The binder covered a patch of strands and loops, with the end of a helix at one edge, on a Thoeris anti-defense 2-like domain-containing protein. This surface offered both hydrophobic side chains and exposed backbone to an 81-residue minibinder.

Target sequence: MNYDDAMIALTAGMLMTRASMSGDFIAMDVSKSGIISGVPLVIYKKGMFAGEYIATEEDKTATDWAVFTVAQD

Starting binder sequence: QNLRRNRRIISVNYLRYEKDTPPLIIARIEDGNRLGTVIYQFEGDKLIGKIPAAGDFKEIFDDEDFMKEVEREAFEVYKRN

A model of the two together, with the target as the first chain:
Amino acid sequence: MNYDDAMIALTAGMLMTRASMSGDFIAMDVSKSGIISGVPLVIYKKGMFAGEYIATEEDKTATDWAVFTVAQD
Amino acid sequence: QNLRRNRRIISVNYLRYEKDTPPLIIARIEDGNRLGTVIYQFEGDKLIGKIPAAGDFKEIFDDEDFMKEVEREAFEVYKRN
């Protein structure tokens, strides 16, 4: 999916990733309330909270966005 | 009949990327027809991180009894692994 579709999926509580992120994922942190003019996005890098996610131009033009899922056998 | 139990835990999954990193616990929850995700992180017996990951769904996170149930299940999954 493209970047705009990925942003919509984040608002529905999905976690999002790209192939280049190598197990990283992005989440919308809805613990923030009220008056935030932007979407409060955070990134987890290899299971570690890594702070605010700031999209690169490559991210914004990418079409390989996908839902991050935990695969179990 | 009125349904008092519109809120359910769908799944609680343990995620460990590497043996020397803290695991994540990813809980998927629902409120009727809406889905949500909560990301927990524990260290020892202590909750060190909680991200409620749903933009339009924050009402479920205000349900203290339900959210205590979700956290309890997440900690049990964390301890079990």
């Amino acid at each position: 999916m493209n970047y705009d579709d990925a942003m919509i999926a984040l608002t529905a509580g999905m976690l999002m990733t790209r192939a280049s992120m190598s197990g990283d994922f992005i989440a919308m942190d809805v613990s923030k309330s009220g008056i935030i003019s932007g979407v409060p996005l955070v990134i987890y890098k290899k299971g570690m909270f890594a702070g605010e996610y700031i999209a690169t131009e490559e991210d914004k033009t990418a079409t390989d966005w996908a839902v991050f899922t935990v695969a179990q056998d | 009949q009125n349904l008092r139990r519109n809120r359910r835990i769908i799944s609680v999954n343990y995620l460990r990327y590497e043996k020397d990193t803290p695991p994540l616990i990813i809980a998927r929850i629902e409120d009727g027809n809406r889905l949500g995700t909560v990301i927990y992180q524990f260290e020892g017996d202590k909750l060190i991180g909680k991200i409620p990951a749903a933009g339009d769904f924050k009402e479920i996170f205000d349900d203290e009894d339900f959210m205590k149930e979700v956290e309890r299940e997440a900690f049990e999954v964390y301890k079990r692994n």

All structures and effects described here came from computational assessment of the interface, and none was measured in an experiment.

At the start, binder L24, I26 and I39 lay across a hydrophobic patch formed by target L15, F25 and Y44. The binder's first strand reached target F68 and V70, while its fourth strand and the following loop made backbone hydrogen bonds with target V30 and T11. Each design was made by editing the parent, meaning the best binder so far, and was compared with it.

The first design, L to K at position 24 with L to V at position 35, was computed to be strongly unfavorable. No reliable bound arrangement emerged. In the parent, L24 on the second strand rested on target F25, Y44 and G47, whereas L35 only grazed target A12. A charge placed against the aromatic patch was the likelier cause, although the edits were not separated.

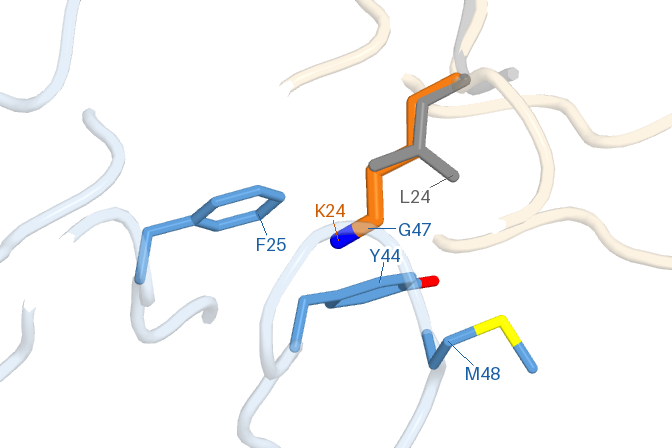
L to K at position 24, overlaid on the parent's pose near target F25, Y44, G47 and M48, with the old side chain gray, the new one orange and target residues blue. Here and below, any dashes link polar atoms that lie close in one sampled model; a bond that most other predictions lack is treated as absent in the text.

L to T at position 35 with P to L at position 52 was computed to be favorable, and this design became the parent. On the third strand, T35 gained a hydrogen bond to the backbone of target A12, which a leucine side chain cannot make. On the fourth, L52 kept the backbone bond with target V30 and the contact with S31, but no longer packed against V30. Binder Y14 also lost its backbone bond to target Q72. Either the new hydroxyl or the removal of a strand proline could have helped.

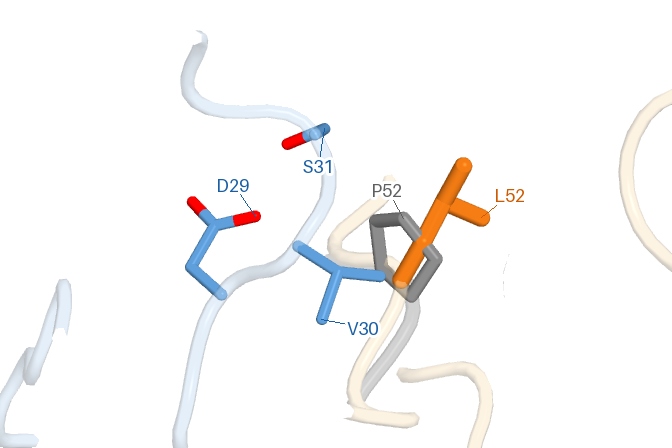
P to L at position 52, beside target D29, V30 and S31.

A to Q at position 53 with G to S at position 55 was computed to be unfavorable. Where alanine had made only light contact, Q53 bonded to the backbone of target L10, M14 and M28, and S55 added a bond to that of target T11. However, binder T37 came away from target L15, and binder K58 from target V30. The added bonds may not have repaid the cost of burying polar groups and loosening nearby packing.

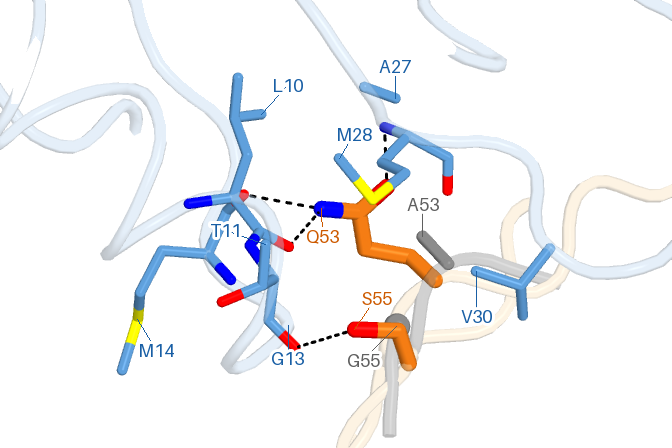
A to Q at position 53 and G to S at position 55, among target L10, T11, M14 and M28.

Combining Q to M at position 41 with L to P at position 52 was also computed to be unfavorable. Q41 had no stable partner in the parent, and methionine only brushed target G47. The restored proline regained its packing against target V30, but binder L24 and I39 lost target Y44, and binder I26 lost target L15. This suggested a poorer seating on the hydrophobic patch.

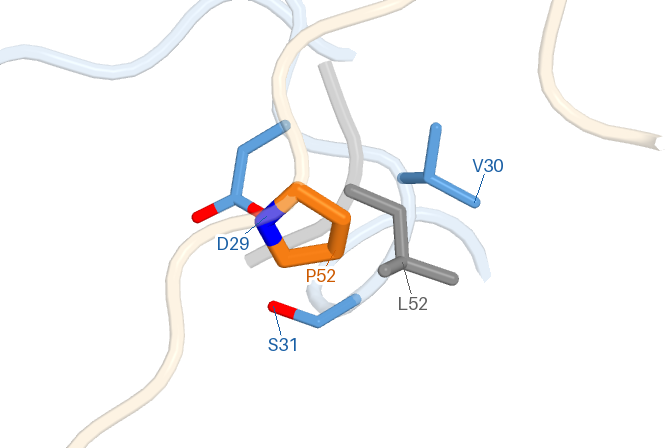
L to P at position 52, with target D29, V30 and S31.

A design carrying I to W at position 51 and A to L at position 54 was computed to be unfavorable. Tryptophan kept target Y44 and reached F49 but gave up D29, while L54 in the loop found little to touch. Binder L24 lost target Y44, and binder G55 lost its backbone bond with target T11. One or both larger side chains may have displaced their neighbors.

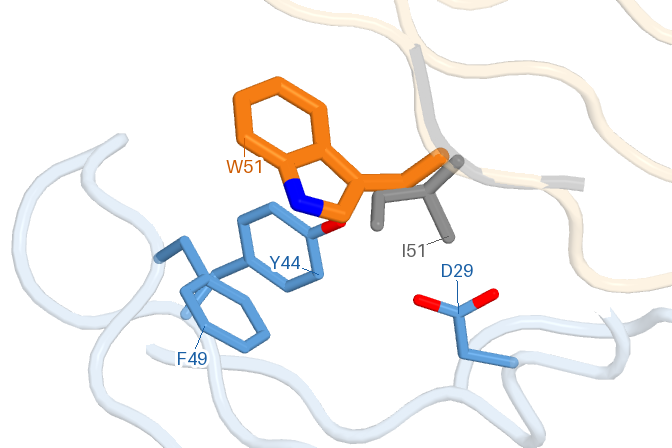
I to W at position 51, near target D29, Y44 and F49.

L to H at position 24 with I to M at position 39 was computed to be unfavorable by a wide margin. The binder could not be placed with confidence. Both original residues had contacted target F25 and Y44, with I39 also covering target L15. A polar ring and a more flexible chain were presumably a poor replacement for this branched, nonpolar pair.

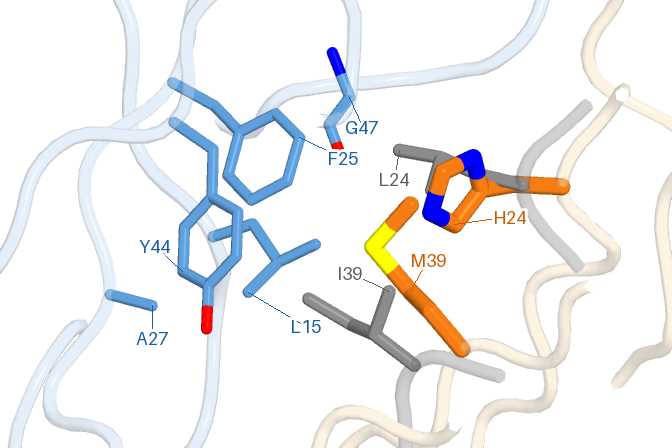
L to H at position 24 and I to M at position 39, with target L15, F25, Y44 and G47.

Together, A to T at position 53 and G to F at position 55 were computed to be neutral, so the parent stayed. T53 bonded to the backbone of target G13 and lay against M28. F55 retained glycine's backbone bond with target T11 and added packing against T11 and V30, while binder K58 lost target V30. The extra contacts brought no clear gain.

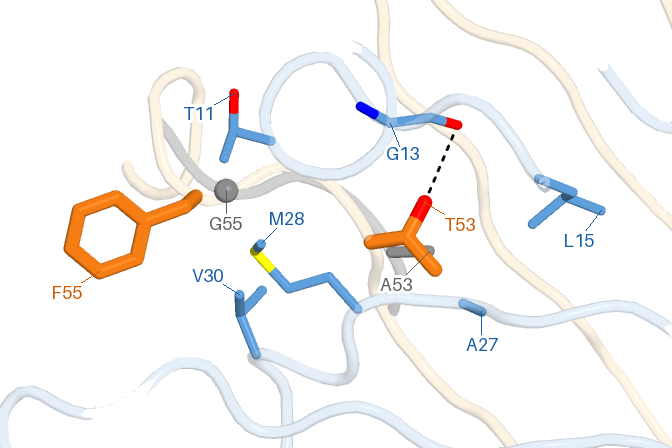
A to T at position 53 and G to F at position 55, near target T11, G13, M28 and V30.

N to Q at position 13 with Y to F at position 17 was computed to be unfavorable. Residue 13 still touched target V70. In the loop, F17 stayed against target K46 and G47 but, lacking the hydroxyl, lost the bond to the backbone of G23, along with the packing there. Binder Q41 gained a bond to target G47, and binder T35 lost its bond to target A12. The missing hydroxyl was a plausible cause but was not tested alone.

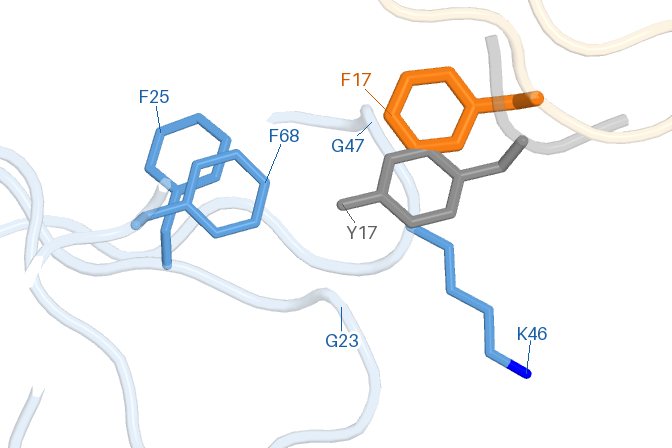
Y to F at position 17, beside target G23, K46 and G47.

The pairing of L to T at position 24 with I to W at position 39 was computed to be strongly unfavorable. It gave no trustworthy model of the complex. Threonine probably fell short of target F25 and Y44, which leucine had covered, and tryptophan may have been too large for isoleucine's place on the same patch.

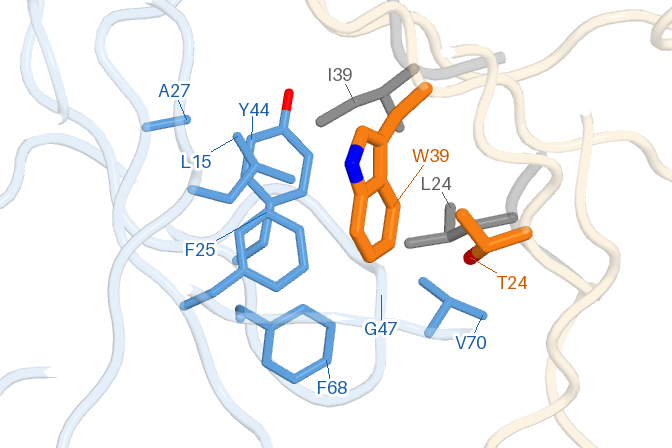
L to T at position 24 and I to W at position 39, with target L15, F25, Y44 and G47.

G to E at position 36 with A to Y at position 53 was likewise computed to be highly unfavorable. The binder's placement was again uncertain. In the parent, G36 sat lightly against target A12 and G13, and A53 was bordered by target G13, L15, A27, M28 and V30. Such light contacts may have concealed spaces too tight for a carboxylate or an aromatic ring.

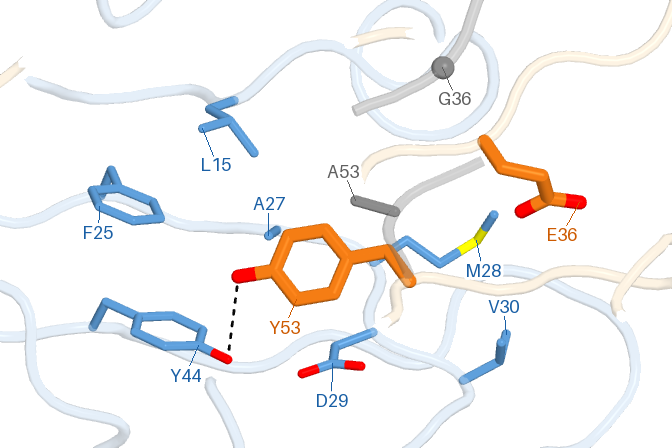
G to E at position 36 and A to Y at position 53, with target L15, A27, M28 and V30.

For N to D at position 13 with F to Y at position 61, the computed effect was negligible, and neither edit was kept. D13 still met target V70, and Y61 on the helix still met target V30, although binder K58 lost that residue. Both sites appeared to tolerate a more polar side chain of similar shape.

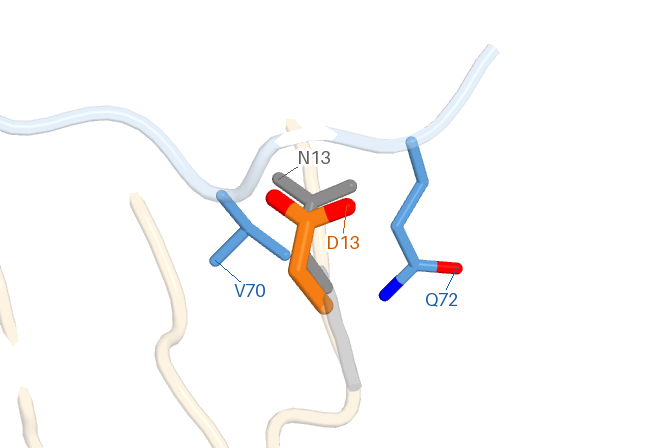
N to D at position 13, near target V70 and Q72.

G to P at position 36 with K to R at position 58 was computed to be neutral, leaving the parent in place. Proline skimmed target A12 and G13 much as glycine had. R58 kept lysine's packing against target V30 and added a bond to its backbone, and binder A54 gained a backbone bond with target M28. Loss of the bond from binder T35 to target A12 may have offset these gains.

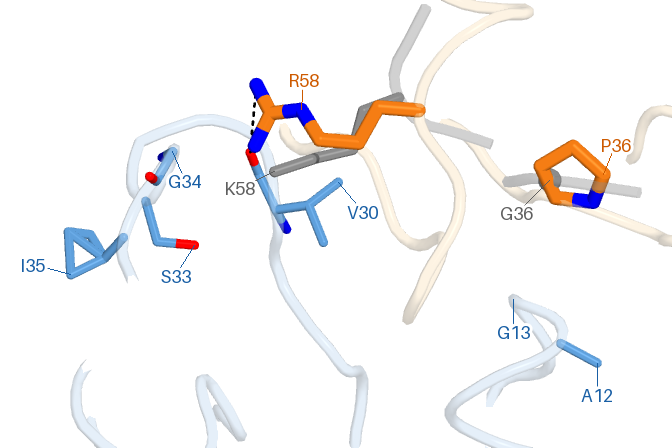
G to P at position 36 and K to R at position 58, with target A12, G13 and V30.

G to A at position 36 with I to L at position 51 was computed to be favorable, and both edits were carried forward. A36 remained in slight contact with target A12 and G13. L51 held target D29 and Y44 and added F49, which tryptophan had reached only while losing D29. Next to it, binder L52 gained packing against target V30 and a backbone bond to S31. Leucine's shape seemed to suit this site, though a contribution from alanine could not be excluded.

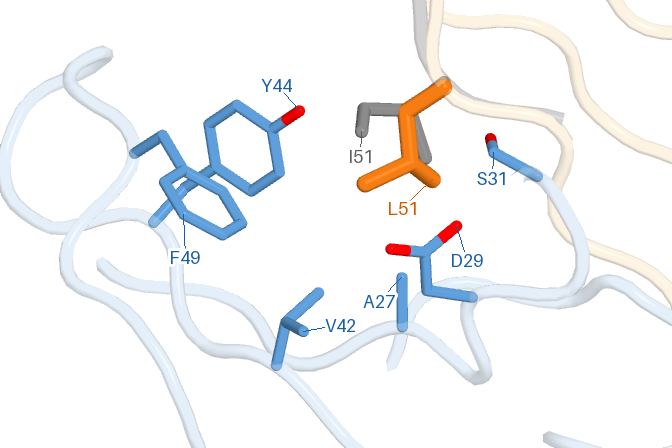
I to L at position 51, among target D29, S31, Y44 and F49.

I to L at position 39 with A to I at position 54 was computed to be unfavorable. L39 kept target F25 and Y44 but lost target L15. I54 settled against target V30, and binder Q41 bonded to target G47, yet the recent gains of binder L51 and L52 with target F49, V30 and S31 disappeared. Altered branching at 39 or added bulk at 54 could have shifted the sheet.

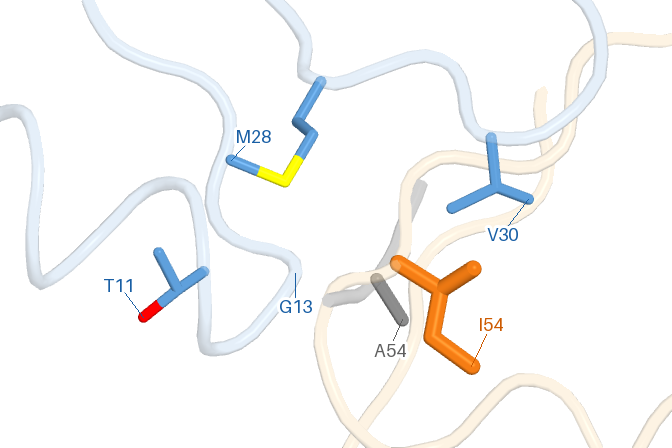
A to I at position 54, near target T11, G13, M28 and V30.

With L to F at position 15 and A to G at position 54, the design was computed to be favorable and became the parent. Binder F15 covered target F68 and V70 as leucine had, now offering one aromatic ring to another. G54 formed a backbone bond with target M28, which alanine had only grazed in the parent. Binder P22 gained target M48, while binder Y17 lost its bond to target G23 and its contact with G47, so that bond was apparently dispensable here. Aromatic packing, a closer loop or both may have helped.

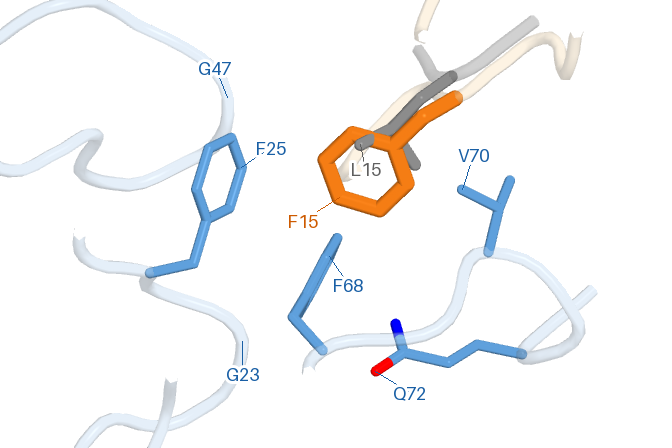
L to F at binder position 15, beside target F25, F68 and V70.

R to A at position 28, made alone, was computed to be strongly unfavorable. From the second strand, arginine had bonded to the backbone of target G13, whereas alanine made no lasting contact. Binder L51 also lost target D29, Y44 and F49. New contacts from binder L52 to target A27 and D29, and from binder Q41 to target G47, did not compensate. The long, hydrogen-donating side chain seemed to help position the wider interface.

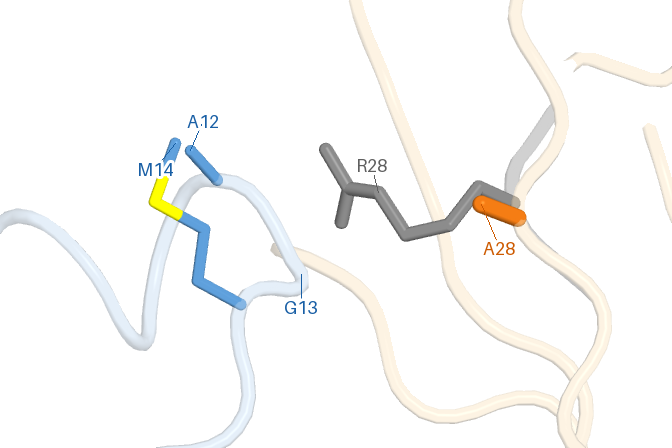
R to A at position 28, near target A12, G13 and M14.

The single edit G to I at position 55 was computed to be favorable and was kept. Isoleucine preserved the backbone bond with target T11 and packed against T11, M28 and V30, surface that glycine had no side chain to cover. This added burial was the likely benefit. Neither serine nor phenylalanine had packed against target M28 from here, though each had come with an edit at position 53.

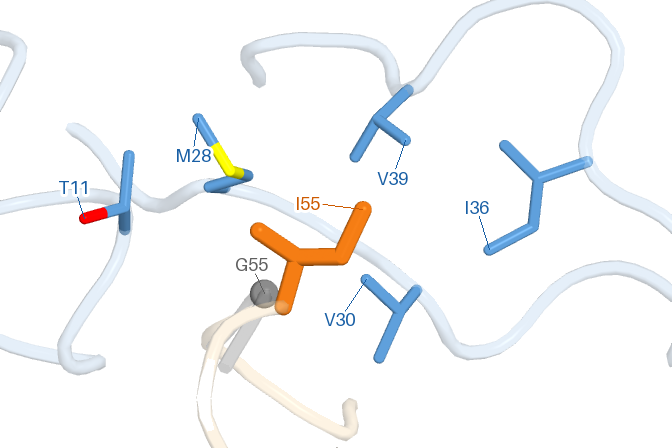
G to I at position 55, with target T11, M28 and V30.

N to Q at position 13, this time alone, was computed to be neutral and was not adopted. Glutamine stayed against target V70 but lost asparagine's hydrogen bond to Q72, which apparently mattered little. This pointed toward the edit at position 17 as the cost in the earlier pair, although the parent had since changed.

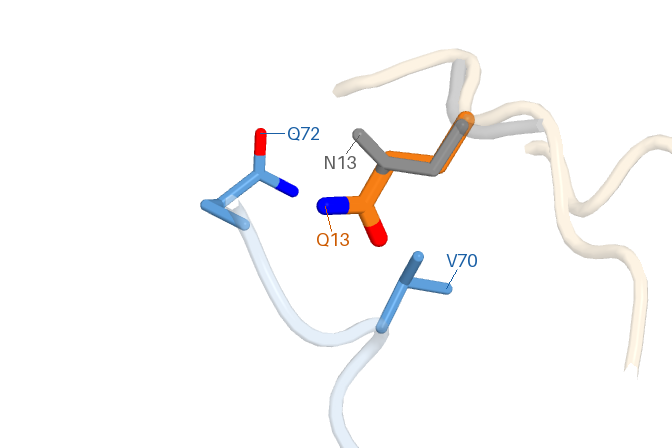
N to Q at position 13, beside target V70 and Q72.

The best design overall was the one that introduced I55. It also carried F15, T35, A36, L51, L52 and G54, had a confidently predicted interface, and was computed to be far more favorable than the start.

Final binder sequence: QNLRRNRRIISVNYFRYEKDTPPLIIARIEDGNRTATVIYQFEGDKLIGKLLAGIDFKEIFDDEDFMKEVEREAFEVYKRN

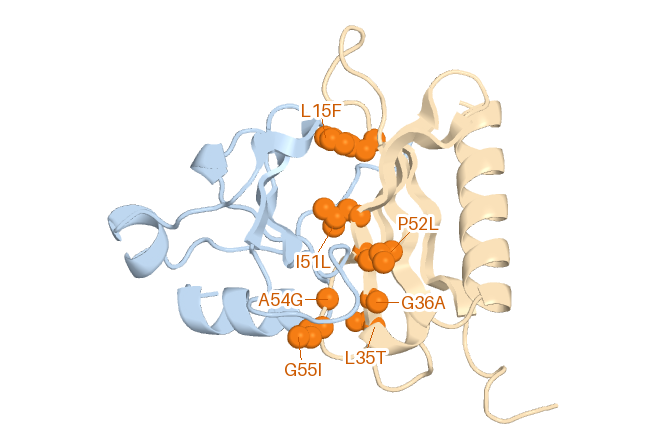
The whole final complex, with the target pale blue, the binder pale orange and side chains that differ from the start as orange spheres.

For this target, the predictions favored branched hydrophobic side chains at the center: binder L24, I26 and I39 over target L15, F25 and Y44, and binder L51 spanning target D29, Y44 and F49. Binder I55 against target T11, M28 and V30 was the only gain traced to a single edit. Binder F15 against target F68 and V70, and leucine over proline at position 52, were favored as parts of paired edits.

Around this packing, the predictions favored hydrogen bonds to exposed target backbone. Binder R28 to target G13 had the clearest support, accompanied by binder T35 and T37 at target A12 and G13, and by the backbone of binder positions 52 and 54 to 56 at target V30, M28 and T11. Small side chains suited binder positions 36, 53 and 54, while positions 13 and 61 tolerated conservative edits. The predictions argued against shortening R28 to alanine and, on the less certain evidence of paired edits, against polar residues at 24, replacements for I39, phenylalanine at 17, glutamate at 36, tryptophan at 51 and bulky side chains at 53 or 54.